The target is an SRPBCC family protein from Cyanophyceae, or possibly one domain of it.

Target sequence: MEIFSIEKTLLINAPTNEVFDALTNSNKIVQYYPLEEVISDWQVDSEIICKGNVDGNSFSDYGKIDVLLPNEKFQYTYWSTNHGTERTSQNYVTICYSLSEQDNGTTLTLEQKNIQSEPIYLQMLQVWDFLLSNLKNFVEKNRSSTV

Starting minibinder: MKFSYKTQKEFAELFQRFLQKLANGNFDVKTVEKFIKYFKKKFPPNYKIFFLRILKFMLKQLKKKKKKKKKQ

Structure prediction before any mutation:
Amino acid sequence: MEIFSIEKTLLINAPTNEVFDALTNSNKIVQYYPLEEVISDWQVDSEIICKGNVDGNSFSDYGKIDVLLPNEKFQYTYWSTNHGTERTSQNYVTICYSLSEQDNGTTLTLEQKNIQSEPIYLQMLQVWDFLLSNLKNFVEKNRSSTV
Amino acid sequence: MKFSYKTQKEFAELFQRFLQKLANGNFDVKTVEKFIKYFKKKFPPNYKIFFLRILKFMLKQLKKKKKKKKKQ
């Protein structure tokens, strides 16, 4: 079975603490990602449950926080019904956000590992560009309002 | 629930082309609604949930932007 990985890097014109907060704040995540609810205690080993509806059909995505280093790194396991796999431990992907301070912003590196389907890999290559663009716009828009 | 590799690949390729076309132009609510109808007809109901999440989220963002402009 072939395993795939994705890596994306972008510059966000905001401080690392604001980027990190947007990534780890349930009320903010639902504003830039296609989710209605994010449930977590936001600690290492805490579960993450993401919920929503599409055309009256409920969905739930499940994960667990592996790494939570303030302003530096957020890593979690993740499984979604859209992965086309059984919900077993070997079918969870790993998602990691790494933040690096720049002179006038934050370099964010997104990594998704353990993708076990080439079609899902090809889809997520494009979907991550859209999702990360929404995160960037959300953080930058809210910063300019407060600055 | 599982789908064939062929079906997954065909859907991924079509959706990729759709996203590229959106990125190259200004899109409105009607354009996104047309694509939602197309994908719902083209593919099995239970496979399309992920991509409908993305498309409906785009629609929500476009409607939110239009509503804000109207109030100004």
């Amino acid at each position: 079975m072939e395993i795939f990985s994705i890596e994306k890097t972008l510059l966000i014109n905001a401080p690392t603490n604001e980027v990190f907060d947007a990534l780890t704040n349930s009320n903010k995540i639902v504003q830039y990602y296609p989710l209605e609810e994010v449930i977590s205690d936001w600690q290492v080993d805490s579960e993450i449950i993401c919920k929503g509806n599409v055309d009256g059909n409920s969905f739930s995505d499940y994960g667990k926080i592996d790494v939570l280093l303030p302003n530096e790194k957020f890593q979690y396991t993740y499984w979604s019904t859209n992965h086309g796999t059984e919900r077993t431990s070997q079918n969870y992907v790993t998602i990691c956000y790494s933040l690096s301070e720049q002179d006038n912003g934050t370099t964010l590196t997104l990594e998704q590992k353990n993708i076990q389907s080439e079609p899902i890999y090809l889809q997520m290559l494009q979907v991550w560009d859209f999702l990360l663009s929404n995160l960037k716009n959300f953080v930058e828009k809210n910063r300019s309002s407060t600055v | 629930m599982k789908f064939s590799y062929k079906t997954q690949k065909e859907f991924a390729e079509l959706f990729q082309r759709f996203l590229q076309k959106l990125a190259n132009g200004n899109f409105d609510v009607k354009t996104v609604e047309k694509f939602i109808k197309y994908f719902k007809k083209k593919f099995p109901p239970n496979y399309k949930i992920f991509f409908l999440r993305i498309l409906k989220f785009m629609l929500k963002q476009l409607k939110k932007k239009k509503k804000k402009k109207k109030k100004q």

All structures and outcomes below were computed from models of the binding interface, not measured.

## Trial 1: Positions 16, 20 and 47

Together, Q16V, Q20K and Y47K pushed predicted binding above that of the starting design. In the binder's first helix, Val16 kept the contact with target Gln126, and Lys20 joined it there. The loop replacement at 47 gave up a hydrogen bond to target Gln123, while the binder's Ile49 settled against target Asn57 and Phe59. The added packing may have outweighed the lost bond, though no replacement could be credited alone. This variant became the reference, the best design so far.

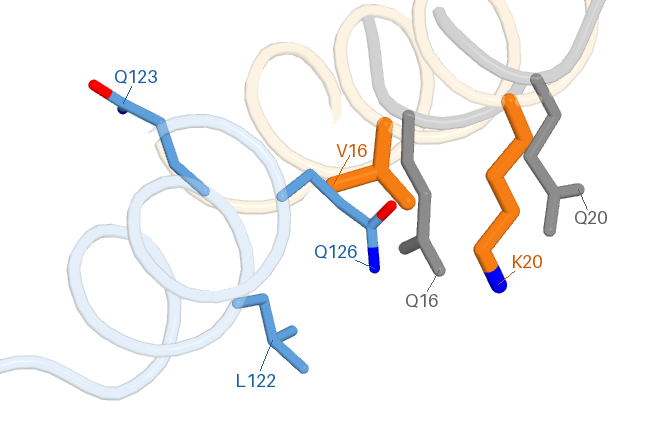
Q16V and Q20K near target Leu122, Gln123 and Gln126, with old side chains gray, new ones orange and target residues blue. In every panel, a dashed line is a polar contact in that particular model; the text follows the consensus of the predictions, so the two can differ.

## Trial 2: Positions 49, 54 and 57

With I49K, I54V and F57L, affinity was estimated to be far lower than the reference's. No reliable bound arrangement emerged. All three sites lay in the binder's third helix, where Ile49 had met target Asn57 and Phe59, Ile54 had met Phe130, and Phe57 had rested on Tyr32, Tyr33, Pro34 and Phe130. Changing so much nonpolar surface at once may have undermined docking, and the set was dropped.

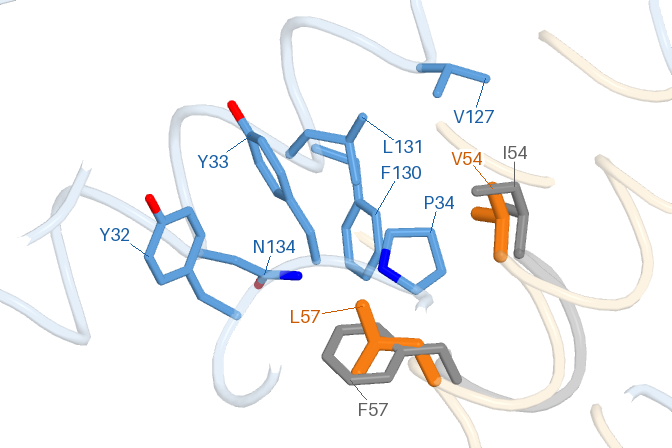
F57L and I54V beside target Tyr32, Tyr33, Pro34, Val127 and Phe130.

## Trial 3: Positions 57 and 66

The computed verdict on F57L with K66E was improved binding. The binder's smaller Leu57 let go of target Tyr32 and Tyr33 but held Pro34 and Phe130. Nearby, binder Arg53 gained packing on Pro34, and binder Gln61 reached Phe130 and hydrogen-bonded to Asn134. Leucine may have let the helix sit more closely. Position 66 made no lasting contact with either side chain, although a longer-range charge effect remained possible. Both replacements entered the reference.

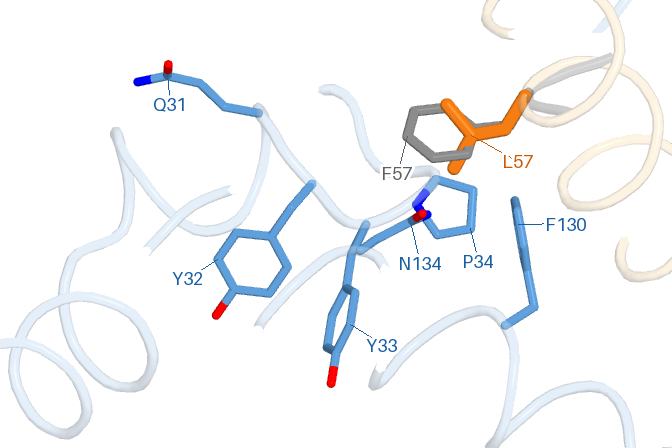
F57L beside target Tyr32, Tyr33, Pro34, Phe130 and Asn134.

## Trial 4: Position 49

With I49K alone, predicted engagement with the target faded sharply. The binder's Ile49 had lain against target Val54, Asn57 and Phe59, and the lysine variant could not be placed with confidence. This particular reference apparently depended on that largely nonpolar contact, so isoleucine stayed.

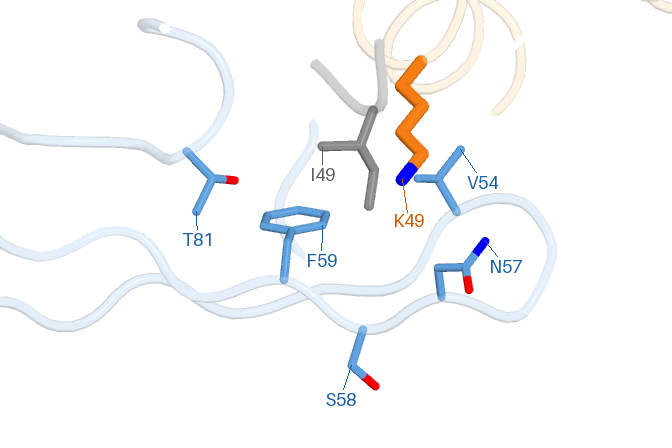
I49K near target Val54, Asn57 and Phe59.

## Trial 5: Positions 9, 11 and 50

The modelled binding call for K9R, F11L and F50M was a large loss. Binder Arg9 formed a salt bridge with target Glu118, and Leu11 lost a marginal contact with Gln123. In the third helix, Met50 retained target Asn82 but not Met124 or Val127, both of which the phenylalanine had reached. The salt bridge from binder Lys56 to target Asp55 also disappeared. Weaker hydrophobic packing was a plausible cause, and none of the three was kept.

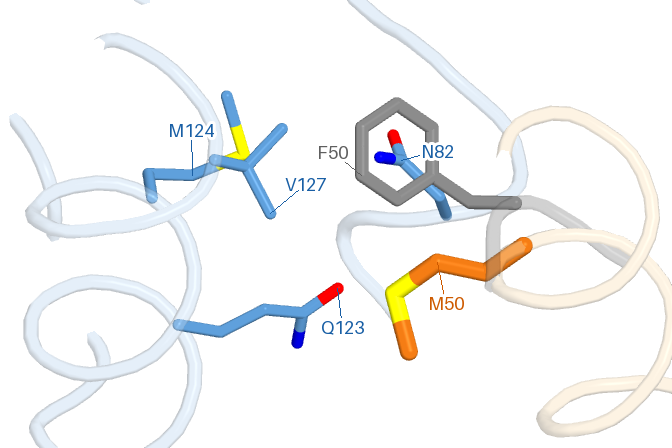
F50M near target Asn82, Gln123, Met124 and Val127.

## Trial 6: Positions 49, 51 and 56

In predicted binding, I49K, F51A and K56E made the binder far inferior to the reference. Its Lys49 only grazed target Val54 and Ser58, and Ala51 no longer reached Gln123. Glu56 touched target Val54, but reversing the charge removed the salt bridge to Asp55. Each replacement gave up an interaction, so the cost could not be apportioned. The reference stood.

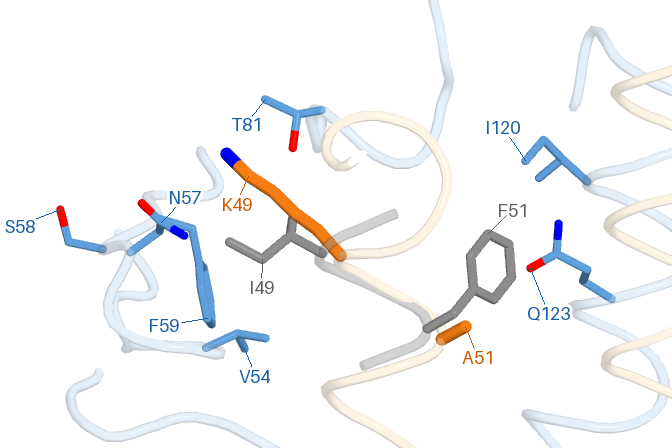
I49K and F51A with target Val54, Asn57, Ser58, Phe59 and Gln123.

## Trial 7: Positions 49, 51 and 52

I49A, F51Y and L52E drove predicted binding steeply downward, leaving no dependable model of the complex. The binder's Ile49 and Leu52 had both covered target Val54, and its Phe51 had leaned on Gln123. Alanine offered less surface, while glutamate put an acid by a nonpolar residue and next to target Asp55. Either could have hurt, as could the tyrosine's hydroxyl. The set was discarded.

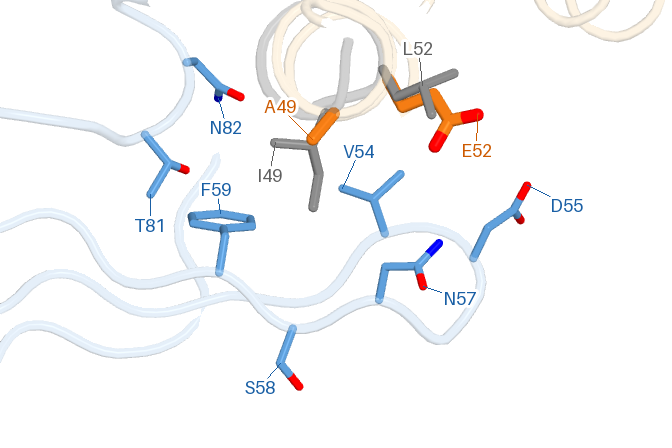
I49A and L52E near target Val54, Asp55, Asn57 and Phe59.

## Trial 8: Positions 57 and 61

The affinity of the L57P and Q61F variant was estimated to be much lower than the reference's. Binder Pro57 hardly reached target Pro34 and Phe130, and Phe61 kept neither the Phe130 packing nor the hydrogen bond to Asn134. Binder Arg53 also lost its hold on Pro34. Proline lacks the backbone NH that a helix needs, so distortion may have spread the damage. Neither replacement was retained.

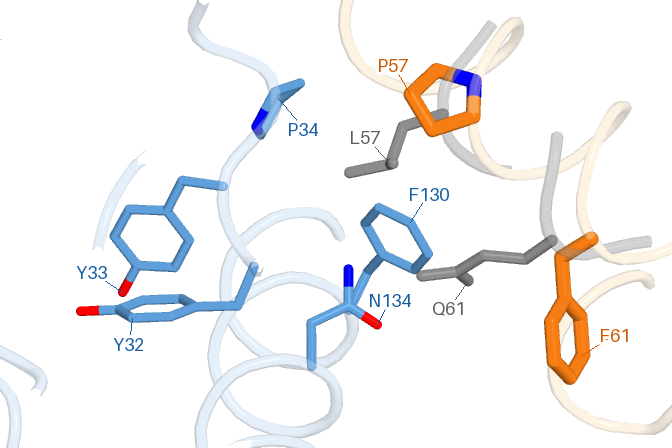
L57P and Q61F beside target Pro34, Phe130 and Asn134.

## Trial 9: Positions 15, 51 and 53

For F15M, F51Y and R53K, the computed verdict was greatly reduced binding. No trustworthy pose was found. The binder's Phe15 and Phe51 had both rested on target Gln123. Its Arg53 had bridged to target Asp61, hydrogen-bonded to the Pro34 backbone, and lain along Val54 and Phe59. Lysine preserved the charge but probably could not reproduce that network, although its effect was not isolated. The reference was unchanged.

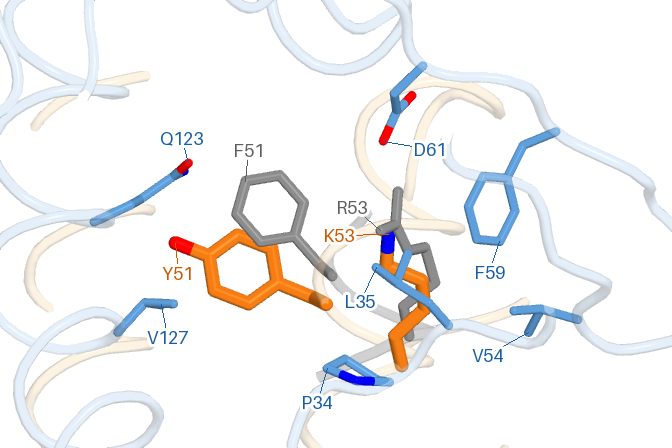
R53K and F51Y with target Pro34, Val54, Phe59, Asp61 and Gln123.

## Trial 10: Positions 16, 40 and 50

Under V16K, K40Q and F50W, modelled engagement fell away markedly. Binder Lys16 still met target Gln126, but Gln40, in the second helix, lost the salt bridge to Asp55. Trp50 spread onto target Ser80, His83, Ile120 and Gln123 while leaving Val127. The whole binder shifted, and its first helix traded contacts, with Phe15 coming off target Gln123. The larger ring may have fitted only by displacing its neighbors. The variant was set aside.

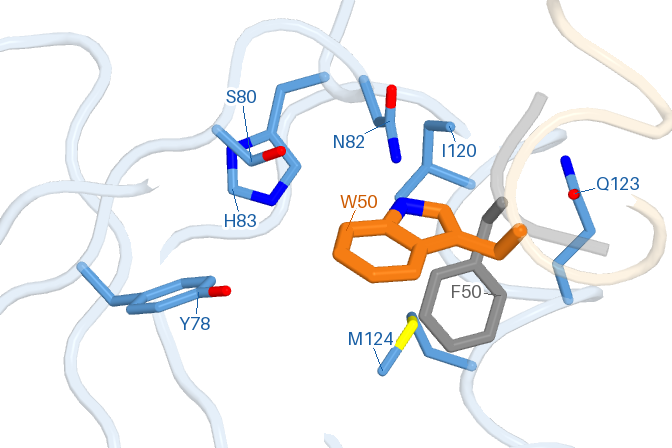
F50W near target Ser80, Asn82, His83, Ile120, Gln123 and Met124, with the old binder overlaid on the new pose.

## Trial 11: Position 15

The predicted binding call for F15H was a loss. The binder's His15 still lay against target Gln123 and added a hydrogen bond to it, while binder Gln8 gained one to target Ser117. The contacts therefore did not explain the decline, though burying a more polar ring may have cost more than the bonds returned. Phe15 stayed.

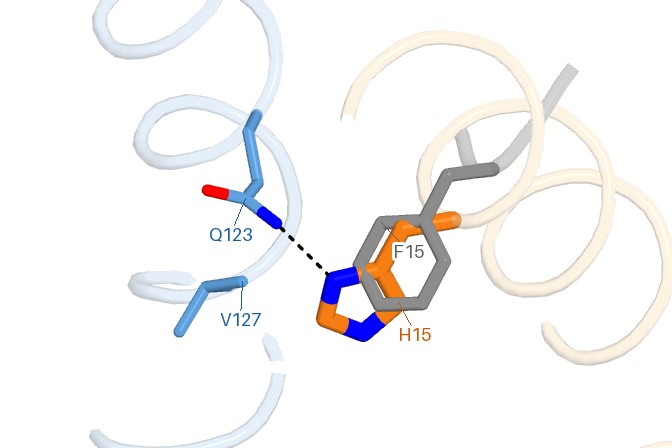
F15H beside target Gln123 and Val127.

## Trial 12: Positions 9, 19 and 46

In terms of modelled binding, K9L, L19I and N46P made the binder superior to the reference. Its Leu9 packed against target Glu118 and Pro119, where lysine had only brushed the proline. Ile19 added target Val127 to its Gln126 contact, and Pro46, in the loop, met Asn82 and Gly84. Binder Arg53 gained a hydrogen bond to Asn82 but left Val54, and binder Phe50 left Val127. Broader nonpolar coverage may have driven the gain, and all three were carried forward.

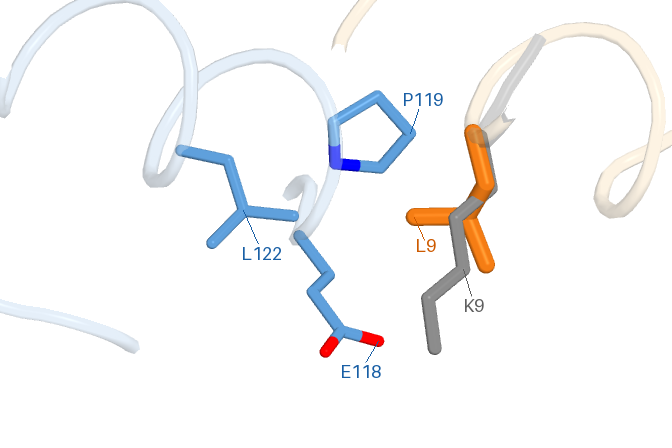
K9L near target Glu118, Pro119 and Leu122.

## Trial 13: Positions 12 and 49

A12N with I49S pushed predicted binding far downward. Binder Asn12 kept target Gln123 but lost Pro119, suggesting that alanine better suited this close approach between helices. Ser49 gave up target Asn57 and Phe59 and scarcely reached Asn82. The binder's Ile19 also left Gln126, and its Pro46 left Asn82. Either replacement could have loosened the fit, and both were dropped.

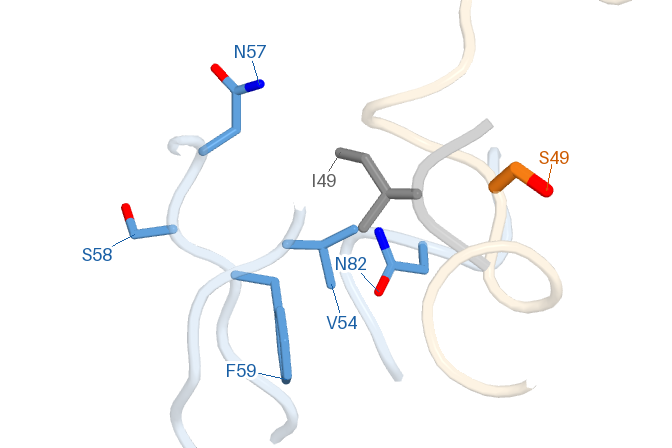
I49S near target Asn57, Phe59 and Asn82.

## Trial 14: Positions 15, 23 and 49

Affinity with F15H, A23L and I49K was estimated to be far below the reference's. Binder His15 kept target Gln123 but not Val127, Leu23 newly reached Asp129 and Phe130, and Lys49 retained only Asn57. Binder Phe50 lost target Met124, and Arg53 lost its bond to Asn82. F15H had already been unfavorable alone and may have contributed again. The reference held.

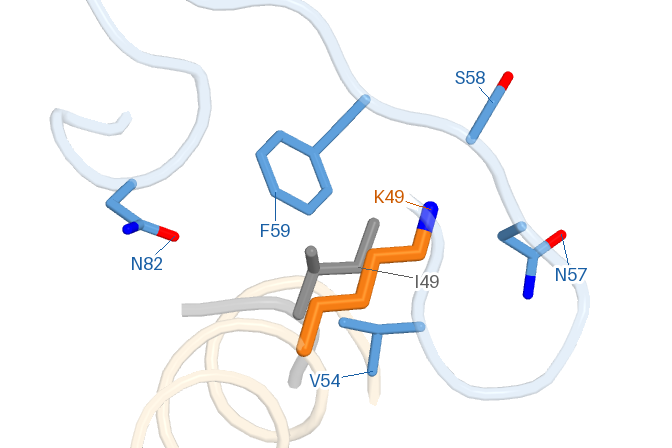
I49K among target Val54, Asn57, Phe59 and Asn82.

## Trial 15: Positions 15, 50 and 54

The modelled verdict on F15D, F50I and I54T was severely reduced binding, with no credible docked structure. These binder sites had covered the target helix at Gln123, Met124, Val127 and Phe130. An acid, a smaller branched residue and a polar threonine presumably made a poor cover for that mostly hydrophobic stretch. None was adopted.

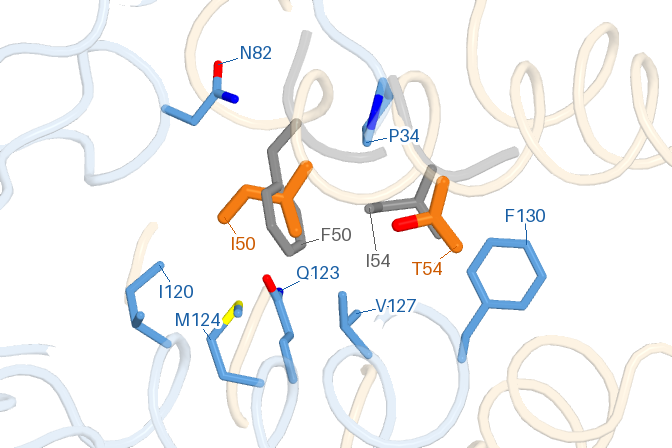
F50I and I54T near target Asn82, Gln123, Met124, Val127 and Phe130.

## Trial 16: Positions 8, 40 and 50

With Q8V, K40M and F50Y, computed engagement weakened drastically, and the binder's placement was uncertain. Its Gln8 had touched target Pro119, Lys40 had paired with Asp55, and Phe50 had sat against Asn82, Gln123 and Met124. Methionine could not keep the salt bridge, and tyrosine may have brought a hydroxyl into a tight space. The set was not kept.

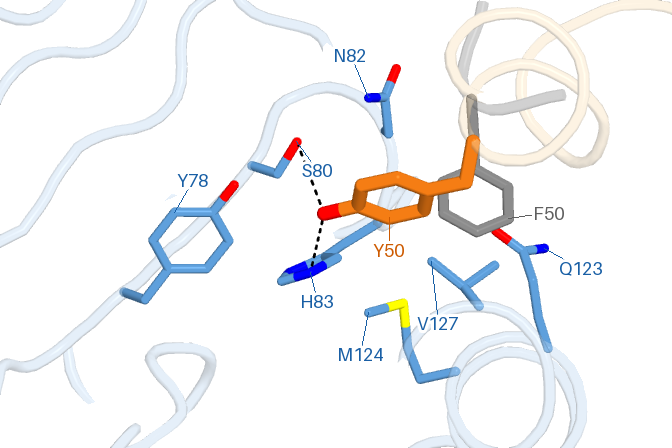
F50Y beside target Asn82, His83, Gln123 and Met124.

## Trial 17: Position 11

The computed binding call for F11L was essentially no change. Neither side chain at this first-helix site made a persistent contact with the target. That suggested the large loss in trial 5 had come from the accompanying replacements. The reference kept Phe11.

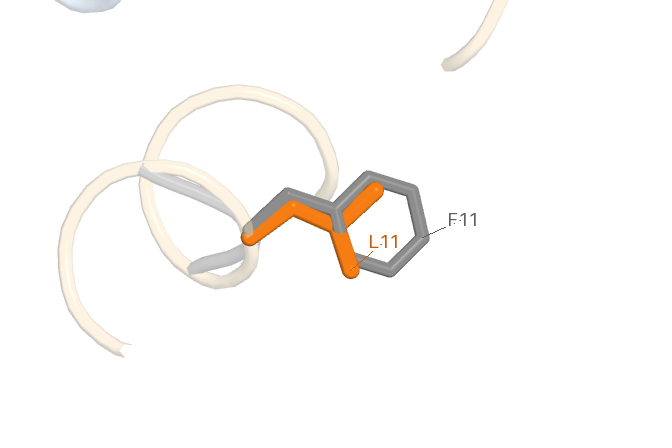
F11L, with no target residue close enough to be drawn.

## Trial 18: Position 49

For predicted binding, I49K alone made the binder superior to the reference. Its Lys49 left target Asn57 and Phe59 but stayed on Asn82. Binder Lys47 now packed against target His83 and Ile120, and Val16 reached Leu122, while Pro46 and Phe50 both left Asn82.

The same replacement had done very badly in trial 4, before K9L, L19I and N46P were present. Those changes may have supported a seating that no longer needed isoleucine. The contrast with trial 14 pointed to F15H, A23L or both as the liability there. Lys49 was kept.

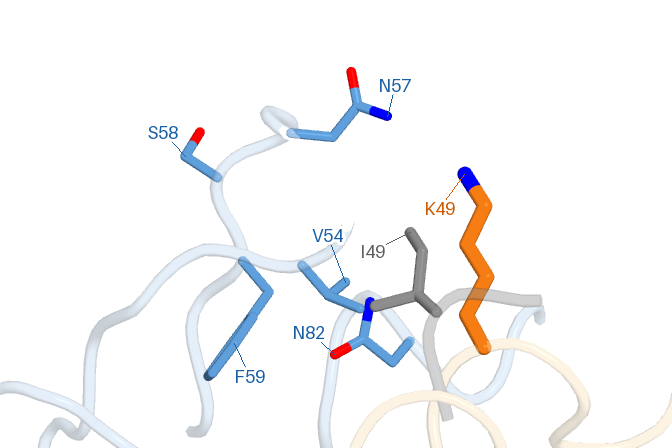
I49K beside target Asn57, Phe59 and Asn82.

## The resulting design

The trial 18 variant was the best overall, with a confidently modelled interface and predicted binding far better than at the start. It carried K9L, Q16V, L19I, Q20K, N46P, Y47K, I49K, F57L and K66E.

Final sequence: MKFSYKTQLEFAELFVRFIKKLANGNFDVKTVEKFIKYFKKKFPPPKKKFFLRILKLMLKQLKKKEKKKKKQ

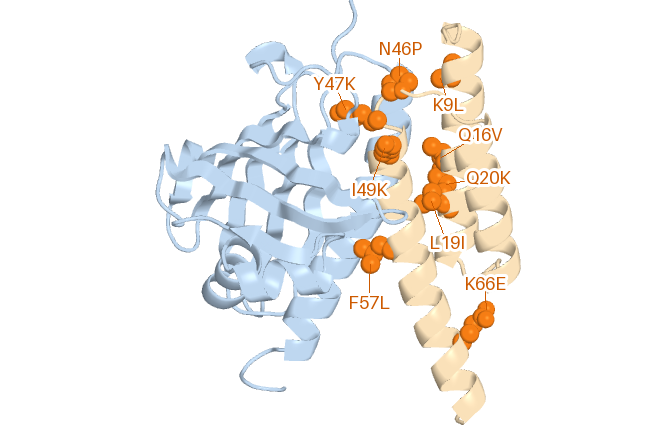
The final complex, with the target pale blue, the binder pale orange and side chains that differ from the start as orange spheres.

## What this target wants

The predictions favored nonpolar cover along the target helix from Glu118 to Leu131. The binder supplied it with Leu9 and a small Ala12 near target Pro119, Phe15 at Gln123 and Val127, and Val16 and Ile19 at Gln126. Its Phe50 and Phe51 met target Met124, while Ile54, Leu57 and Met58 gathered around Phe130. Every variant that replaced Phe15, Phe50 or Phe51 fared worse, although only F15H was tested alone.

Around that core, the favored designs kept specific polar partners: binder Arg53 for target Asp61, Ser80, Asn82 and the Pro34 backbone, Lys40 and Lys56 for target Asp55, and Gln61 for target Asn134.

The models argued against polar residues in the core, acids near target Asp55 and proline within the third helix, though mostly on evidence from combined replacements. Extra contacts did not guarantee a gain. Binder position 49 depended on its surroundings, with isoleucine favored early and lysine only after K9L, L19I and N46P were in place.